# Mutating a nanobody against a NIPSNAP family protein

The surface this nanobody covers is mainly helical, with adjoining strand and loop residues, and belongs to a NIPSNAP family protein from Bacillaceae. All structures and binding effects here come from prediction, not experiment.

Target: MIYELREYVASEDKVEALHKRFKDSTLPIFEKHHIVVKGFWTDHQNPGKLVYLCQFNSIEEQKAAWRSFGSDPEWIKIKQVSEANGSLVTSMTSTLLDPVDYTPQP

Starting nanobody: QVQLVETGGGLVQPGGSLKLSCAASGSIDDDYVVGWYRQAPGKQRELVATMFGRISIISEDSVKGRFTISRDNAKNTVYLQMNSLKPEDTAVYYCNAFELEKPFESYWGQGTQVTVSS

Numbering runs sequentially along each chain, without an antibody scheme. Each design is compared with the parent sequence, the best so far. The starting nanobody has no reliable modelled placement on the target.

## T50S and F98R

Q: What do T50S in CDR2 and F98R in CDR3 do together?

A: The design comes out behind in the prediction. Neither it nor the parent sequence docks convincingly, so contacts cannot explain why.

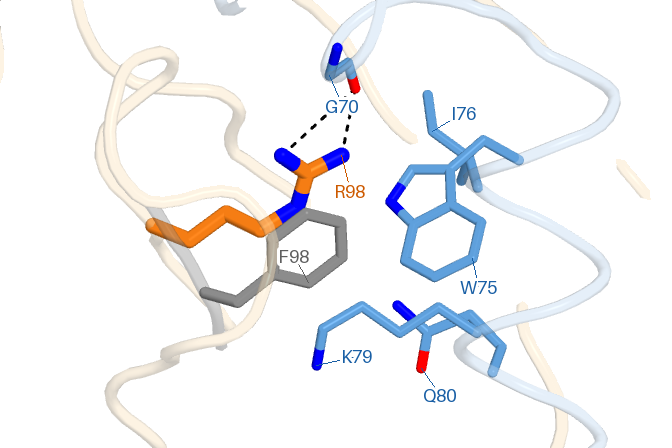
F98R near target I76, K79 and Q80, with the old side chain gray, the new one orange and target residues blue. Here and below, any dashes link polar atoms that lie close in one sampled model; the text goes by what most predictions agree on, which may be fewer bonds.

## F98M

Q: How does flexible methionine compare with the ring at 98?

A: Predicted binding is about level. The placement remains uncertain, and F98 stays.

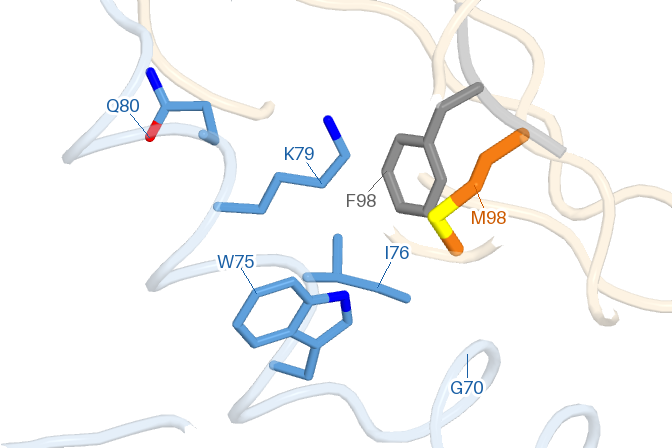
F98M near target I76, K79 and Q80.

## L100V and E101D

Q: What follows from shortening two CDR3 side chains?

A: The pair is predicted to boost binding greatly and enters the parent sequence. A credible complex emerges, with V100 against target G70 and S71, and D101 in a salt bridge with target R67. Either mutation, or both, could be responsible.

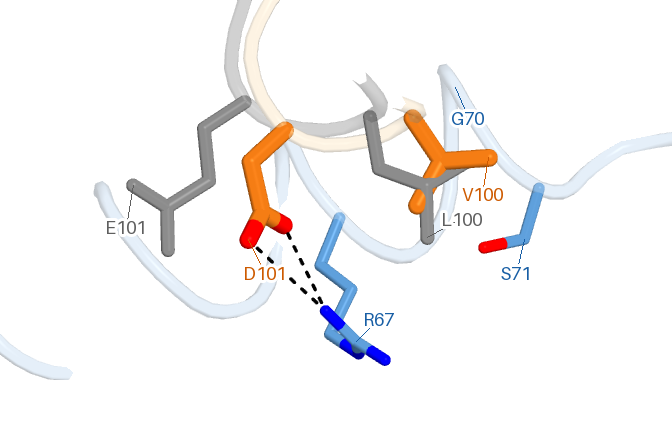
L100V and E101D with target R67, G70 and S71.

## V100P and S106T

Q: How do these two CDR3 substitutions fare?

A: They are predicted to diminish binding. P100 keeps target G70 but loses S71, while T106 gives up serine's hydrogen bond to target S87 and only grazes K79. Binder F98, P103 and F104 also lose contacts, though Y37 and N96 gain hydrogen bonds to target Q80. Proline may distort the loop, but its effect is not isolated.

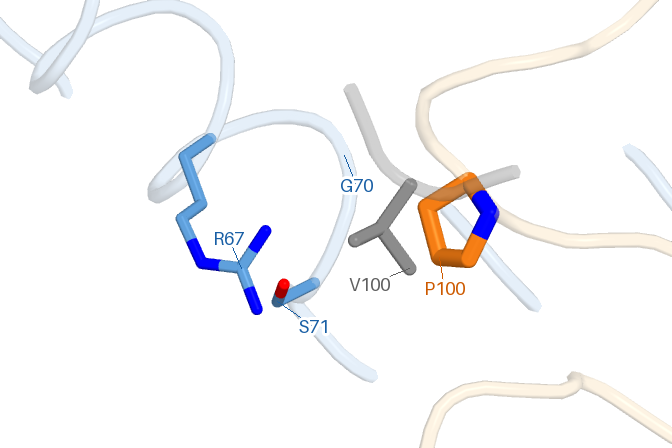
V100P with target R67, G70 and S71.

## V100D

Q: What does a negative charge at 100 do?

A: The design is predicted to bind far worse. Valine's packing on target G70 and S71 gives way to an uncertain placement. A carboxylate is probably costly to strip of water here.

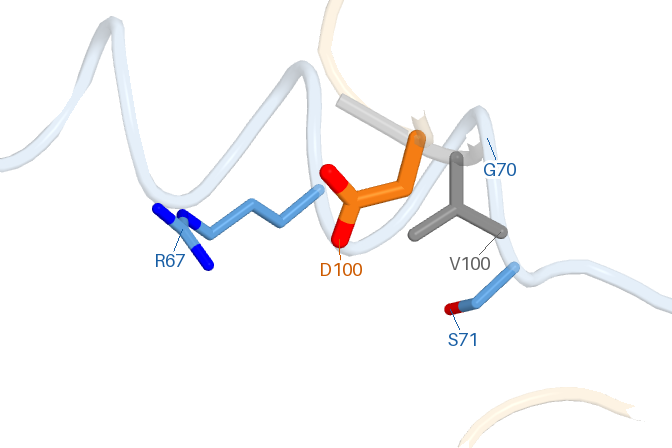
V100D near target R67, G70 and S71.

## E99D

Q: Does shortening the acid at CDR3 position 99 matter?

A: It comes out ahead in the prediction, and D99 is carried forward. Neither acid contacts the target consistently, but binder E105 now rests on target M92. The effect may be indirect, through loop shape.

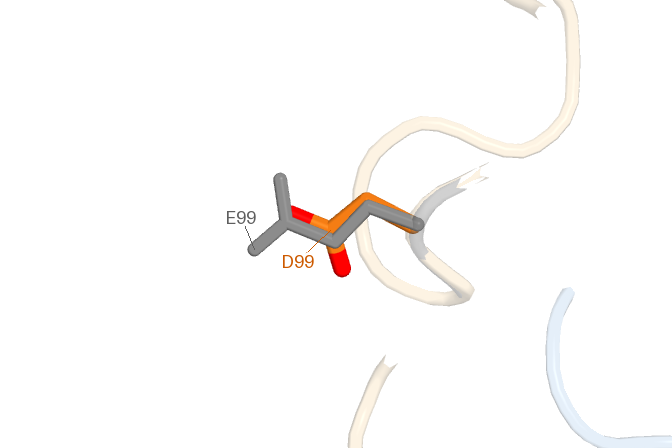
E99D, with no target residue close enough to draw.

## F98S and S106L

Q: What happens when 98 shrinks and 106 grows?

A: Predicted binding diminishes. F98's packing on target I76 and K79 disappears, as does S106's hydrogen bond, by now to target E83. Neither replacement finds a steady partner. The binder shifts, making new contacts with target Q80 and A84 while losing S71 and F69 contacts, and the two mutations' effects cannot be separated.

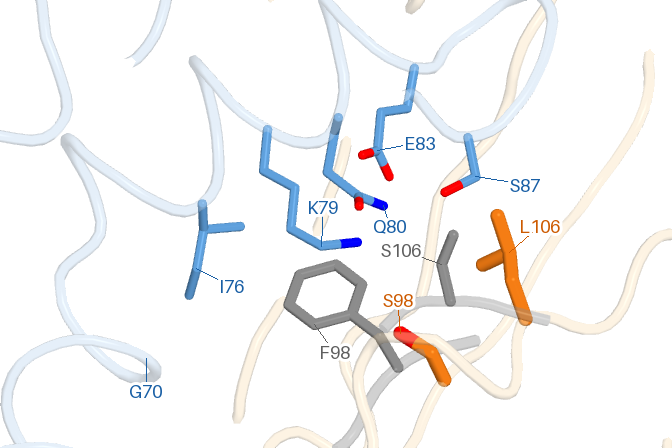
F98S and S106L with target I76, K79, E83 and S87.

## F98L

Q: How does leucine compare with phenylalanine at 98?

A: It falls far behind in the prediction. L98 retains target K79 but not I76, and binder V100 and P103 lose contact with target S71 and W75. The hydrogen bond to target Q80 passes from binder T50 to Y37. In this docked loop, a broad ring may provide support that leucine cannot.

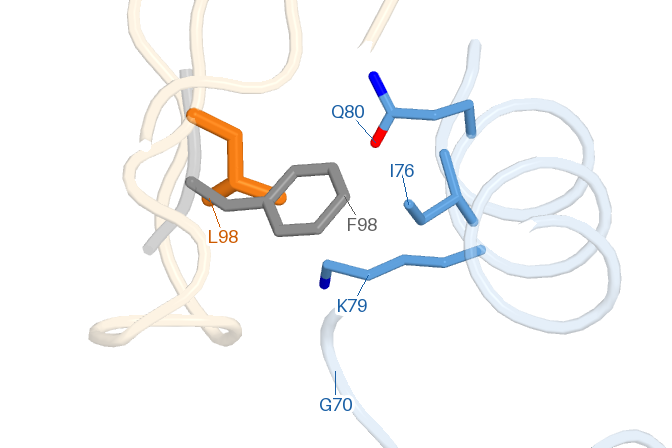
F98L with target I76, K79 and Q80.

## S56A and V100I

Q: What comes of pairing S56A in CDR2 with V100I?

A: This design is predicted to bind worse. Position 56 has no lasting target contact either way, and I100 adds target R67 to valine's G70 and S71. The contacts do not explain the decline, which could stem from either mutation.

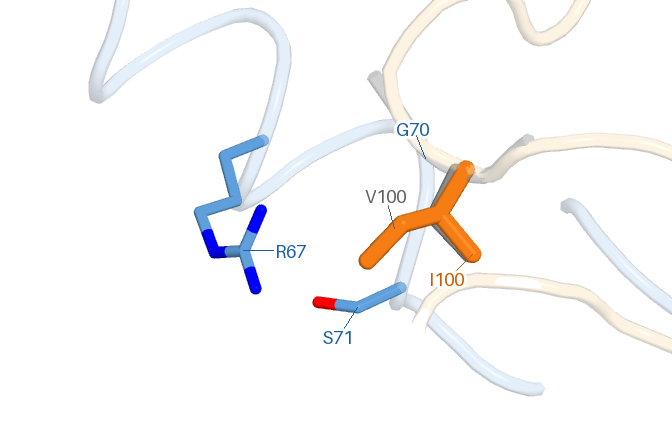
V100I with target R67, G70 and S71.

## F98W and F104Y

Q: What is the effect of enlarging two CDR3 aromatics?

A: The prediction is essentially unchanged, so the parent sequence stands. W98 still lies on target I76 and K79. F104 sits among target Y8, F22, T26, F30, W66, F69 and W75, whereas Y104, in a shifted complex, hydrogen-bonds to Y8 and packs against Y8, V89 and M92. Gains and losses may cancel.

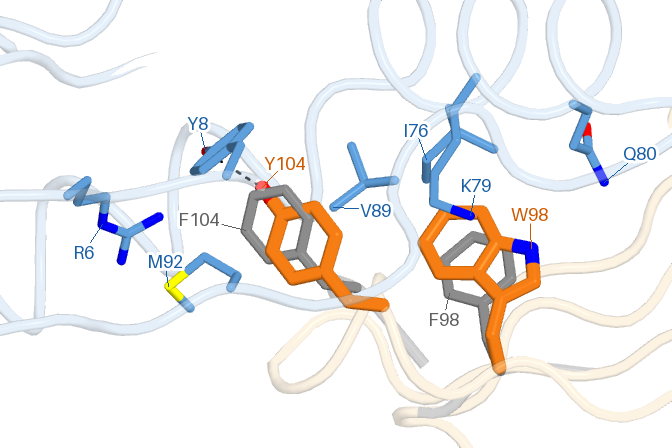
F104Y and F98W with target Y8, I76, K79, V89 and M92, the old binder overlaid on the new pose.

## V100Y

Q: How does a large ring fare at 100?

A: It is predicted to diminish binding sharply. Y100 still meets target G70 and S71, but binder F52 moves from target S71 to P73, F98 leaves target I76, and P103 loses its backbone hydrogen bond to target W75. The bulk probably displaces its neighbors.

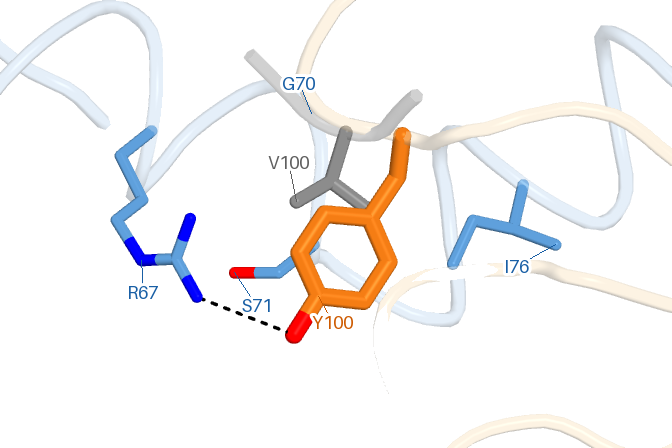
V100Y with target R67, G70, S71 and I76.

## V100D with D99 present

Q: What does V100D do now that the parent sequence carries D99?

A: Again it comes out far behind in the prediction. The packing on target G70 and S71 is lost along with any reliable placement, supporting a preference for a nonpolar residue.

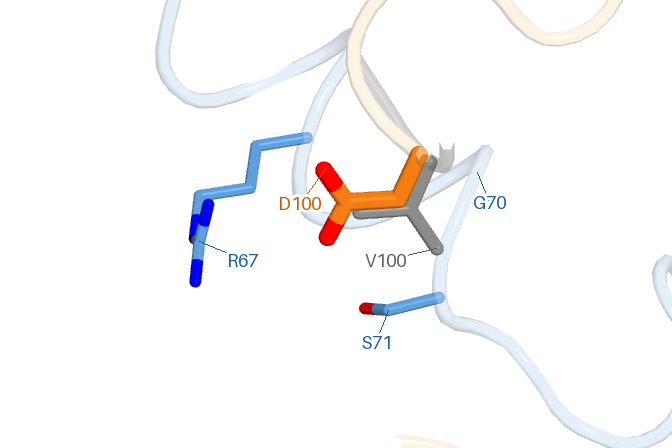
V100D beside target R67, G70 and S71.

## S106V

Q: What happens when valine replaces serine at 106?

A: The design is predicted to bind far better and becomes the parent sequence. V106 drops the hydrogen bond to target E83 and merely brushes K79, but the binder shifts. Its V33 packs on target Q80, Y37 hydrogen-bonds to Q80, and R45 bonds to the target A84 backbone. CDR3 loses contacts with target I76, S71 and F69.

Valine may help by shaping the loop. Those same new contacts appear with F98S and S106L, however, so they cannot alone explain the gain.

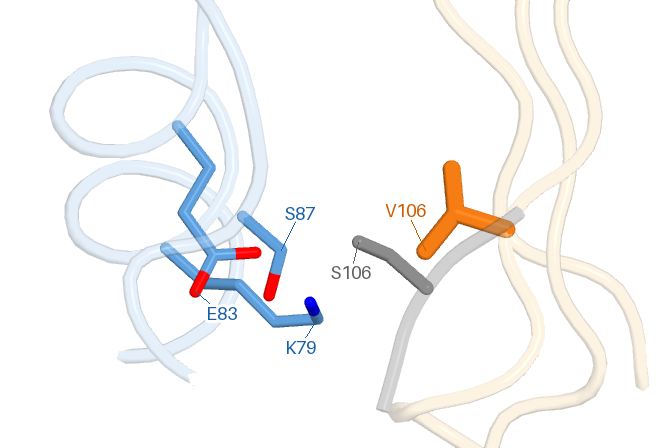
S106V with target K79, E83 and S87.

## D31I

Q: What does removing this CDR1 charge do?

A: Predicted binding holds about steady, and D31 stays. Its salt bridge with target R67 becomes a glancing isoleucine contact. Binder D101 gains packing on R67, perhaps compensating.

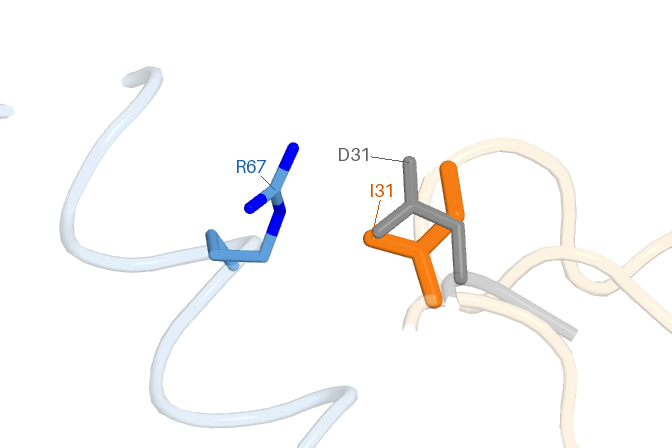
D31I with target R67.

## P103K

Q: How does lysine fare at CDR3 position 103?

A: It is predicted to bind worse. The backbone hydrogen bond to target K79 survives, but the new positive charge sits near target R6. Repulsion, or the loss of proline's rigidity, may be the cost.

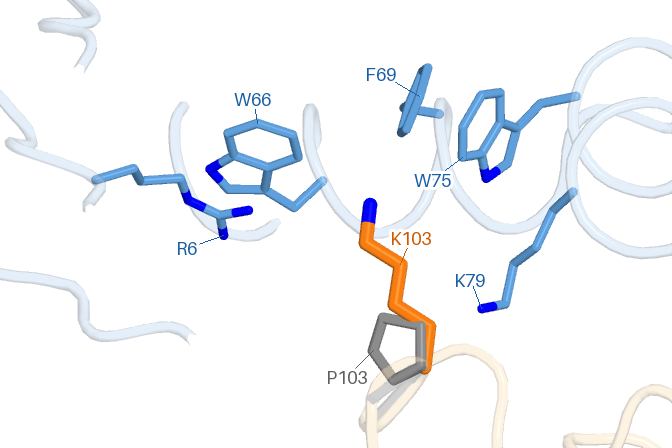
P103K with target R6, W75 and K79.

## G35D and F104E

Q: What follows from adding acids in CDR1 and CDR3?

A: Together they come out far behind in the prediction. D35 hydrogen-bonds to target Q80, which glycine only skims, but binder V33 and T50 lose their packing there. E104 keeps target M92 and loses F104's contacts with Y8 and V89. Crowding at Q80 and charge on a hydrophobic patch are both plausible causes.

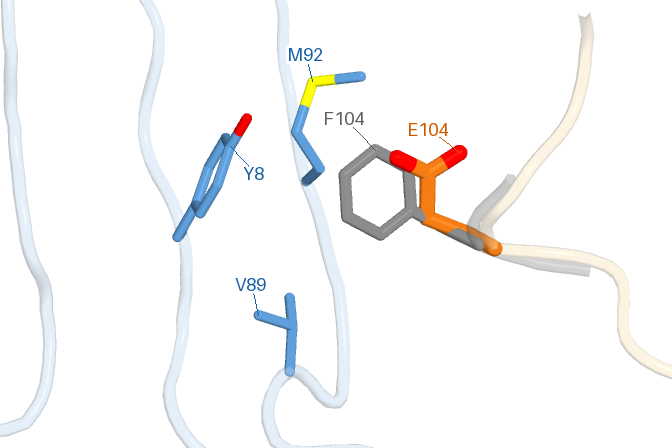
F104E with target Y8, V89 and M92.

## The final design

The best design carries E99D, L100V, E101D and S106V. It is predicted to bind far better than the start, with a confidently modelled interface.

Final nanobody: QVQLVETGGGLVQPGGSLKLSCAASGSIDDDYVVGWYRQAPGKQRELVATMFGRISIISEDSVKGRFTISRDNAKNTVYLQMNSLKPEDTAVYYCNAFDVDKPFEVYWGQGTQVTVSS

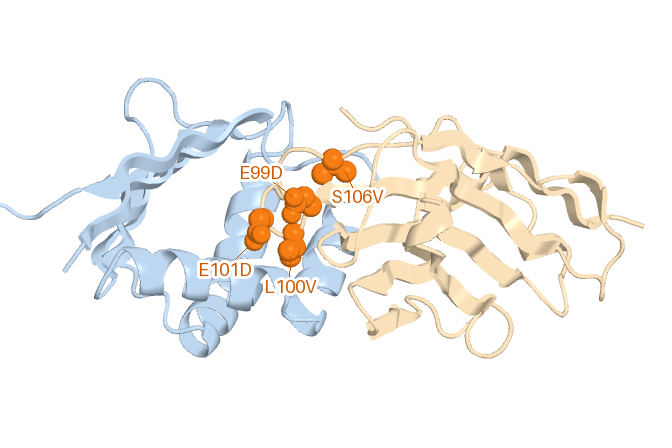
The final complex, with the target pale blue, the binder pale orange and the mutated side chains as orange spheres.

## What this target wants

The predictions favor a compact, nonpolar valine at binder position 100, against target R67 and G70, with acidic D101 pairing with R67. Binder D31 also pairs with R67 but appears replaceable. Aromatics suit 98, on target K79, and 104, on target Y8, V89 and M92. P103 supplies a backbone hydrogen bond to K79, while D99 and V106 seem to help indirectly.

In the final model, binder Y37, T50 and N96 hydrogen-bond to target Q80, and framework R45 bonds to target A84 and N85. Hydrophobic binder F52, I55 and I57 cover target S71, P73, I76 and K77.

The predictions disfavor aspartate or tyrosine at 100, leucine at 98, lysine at 103, and the combination of acids at 35 and 104.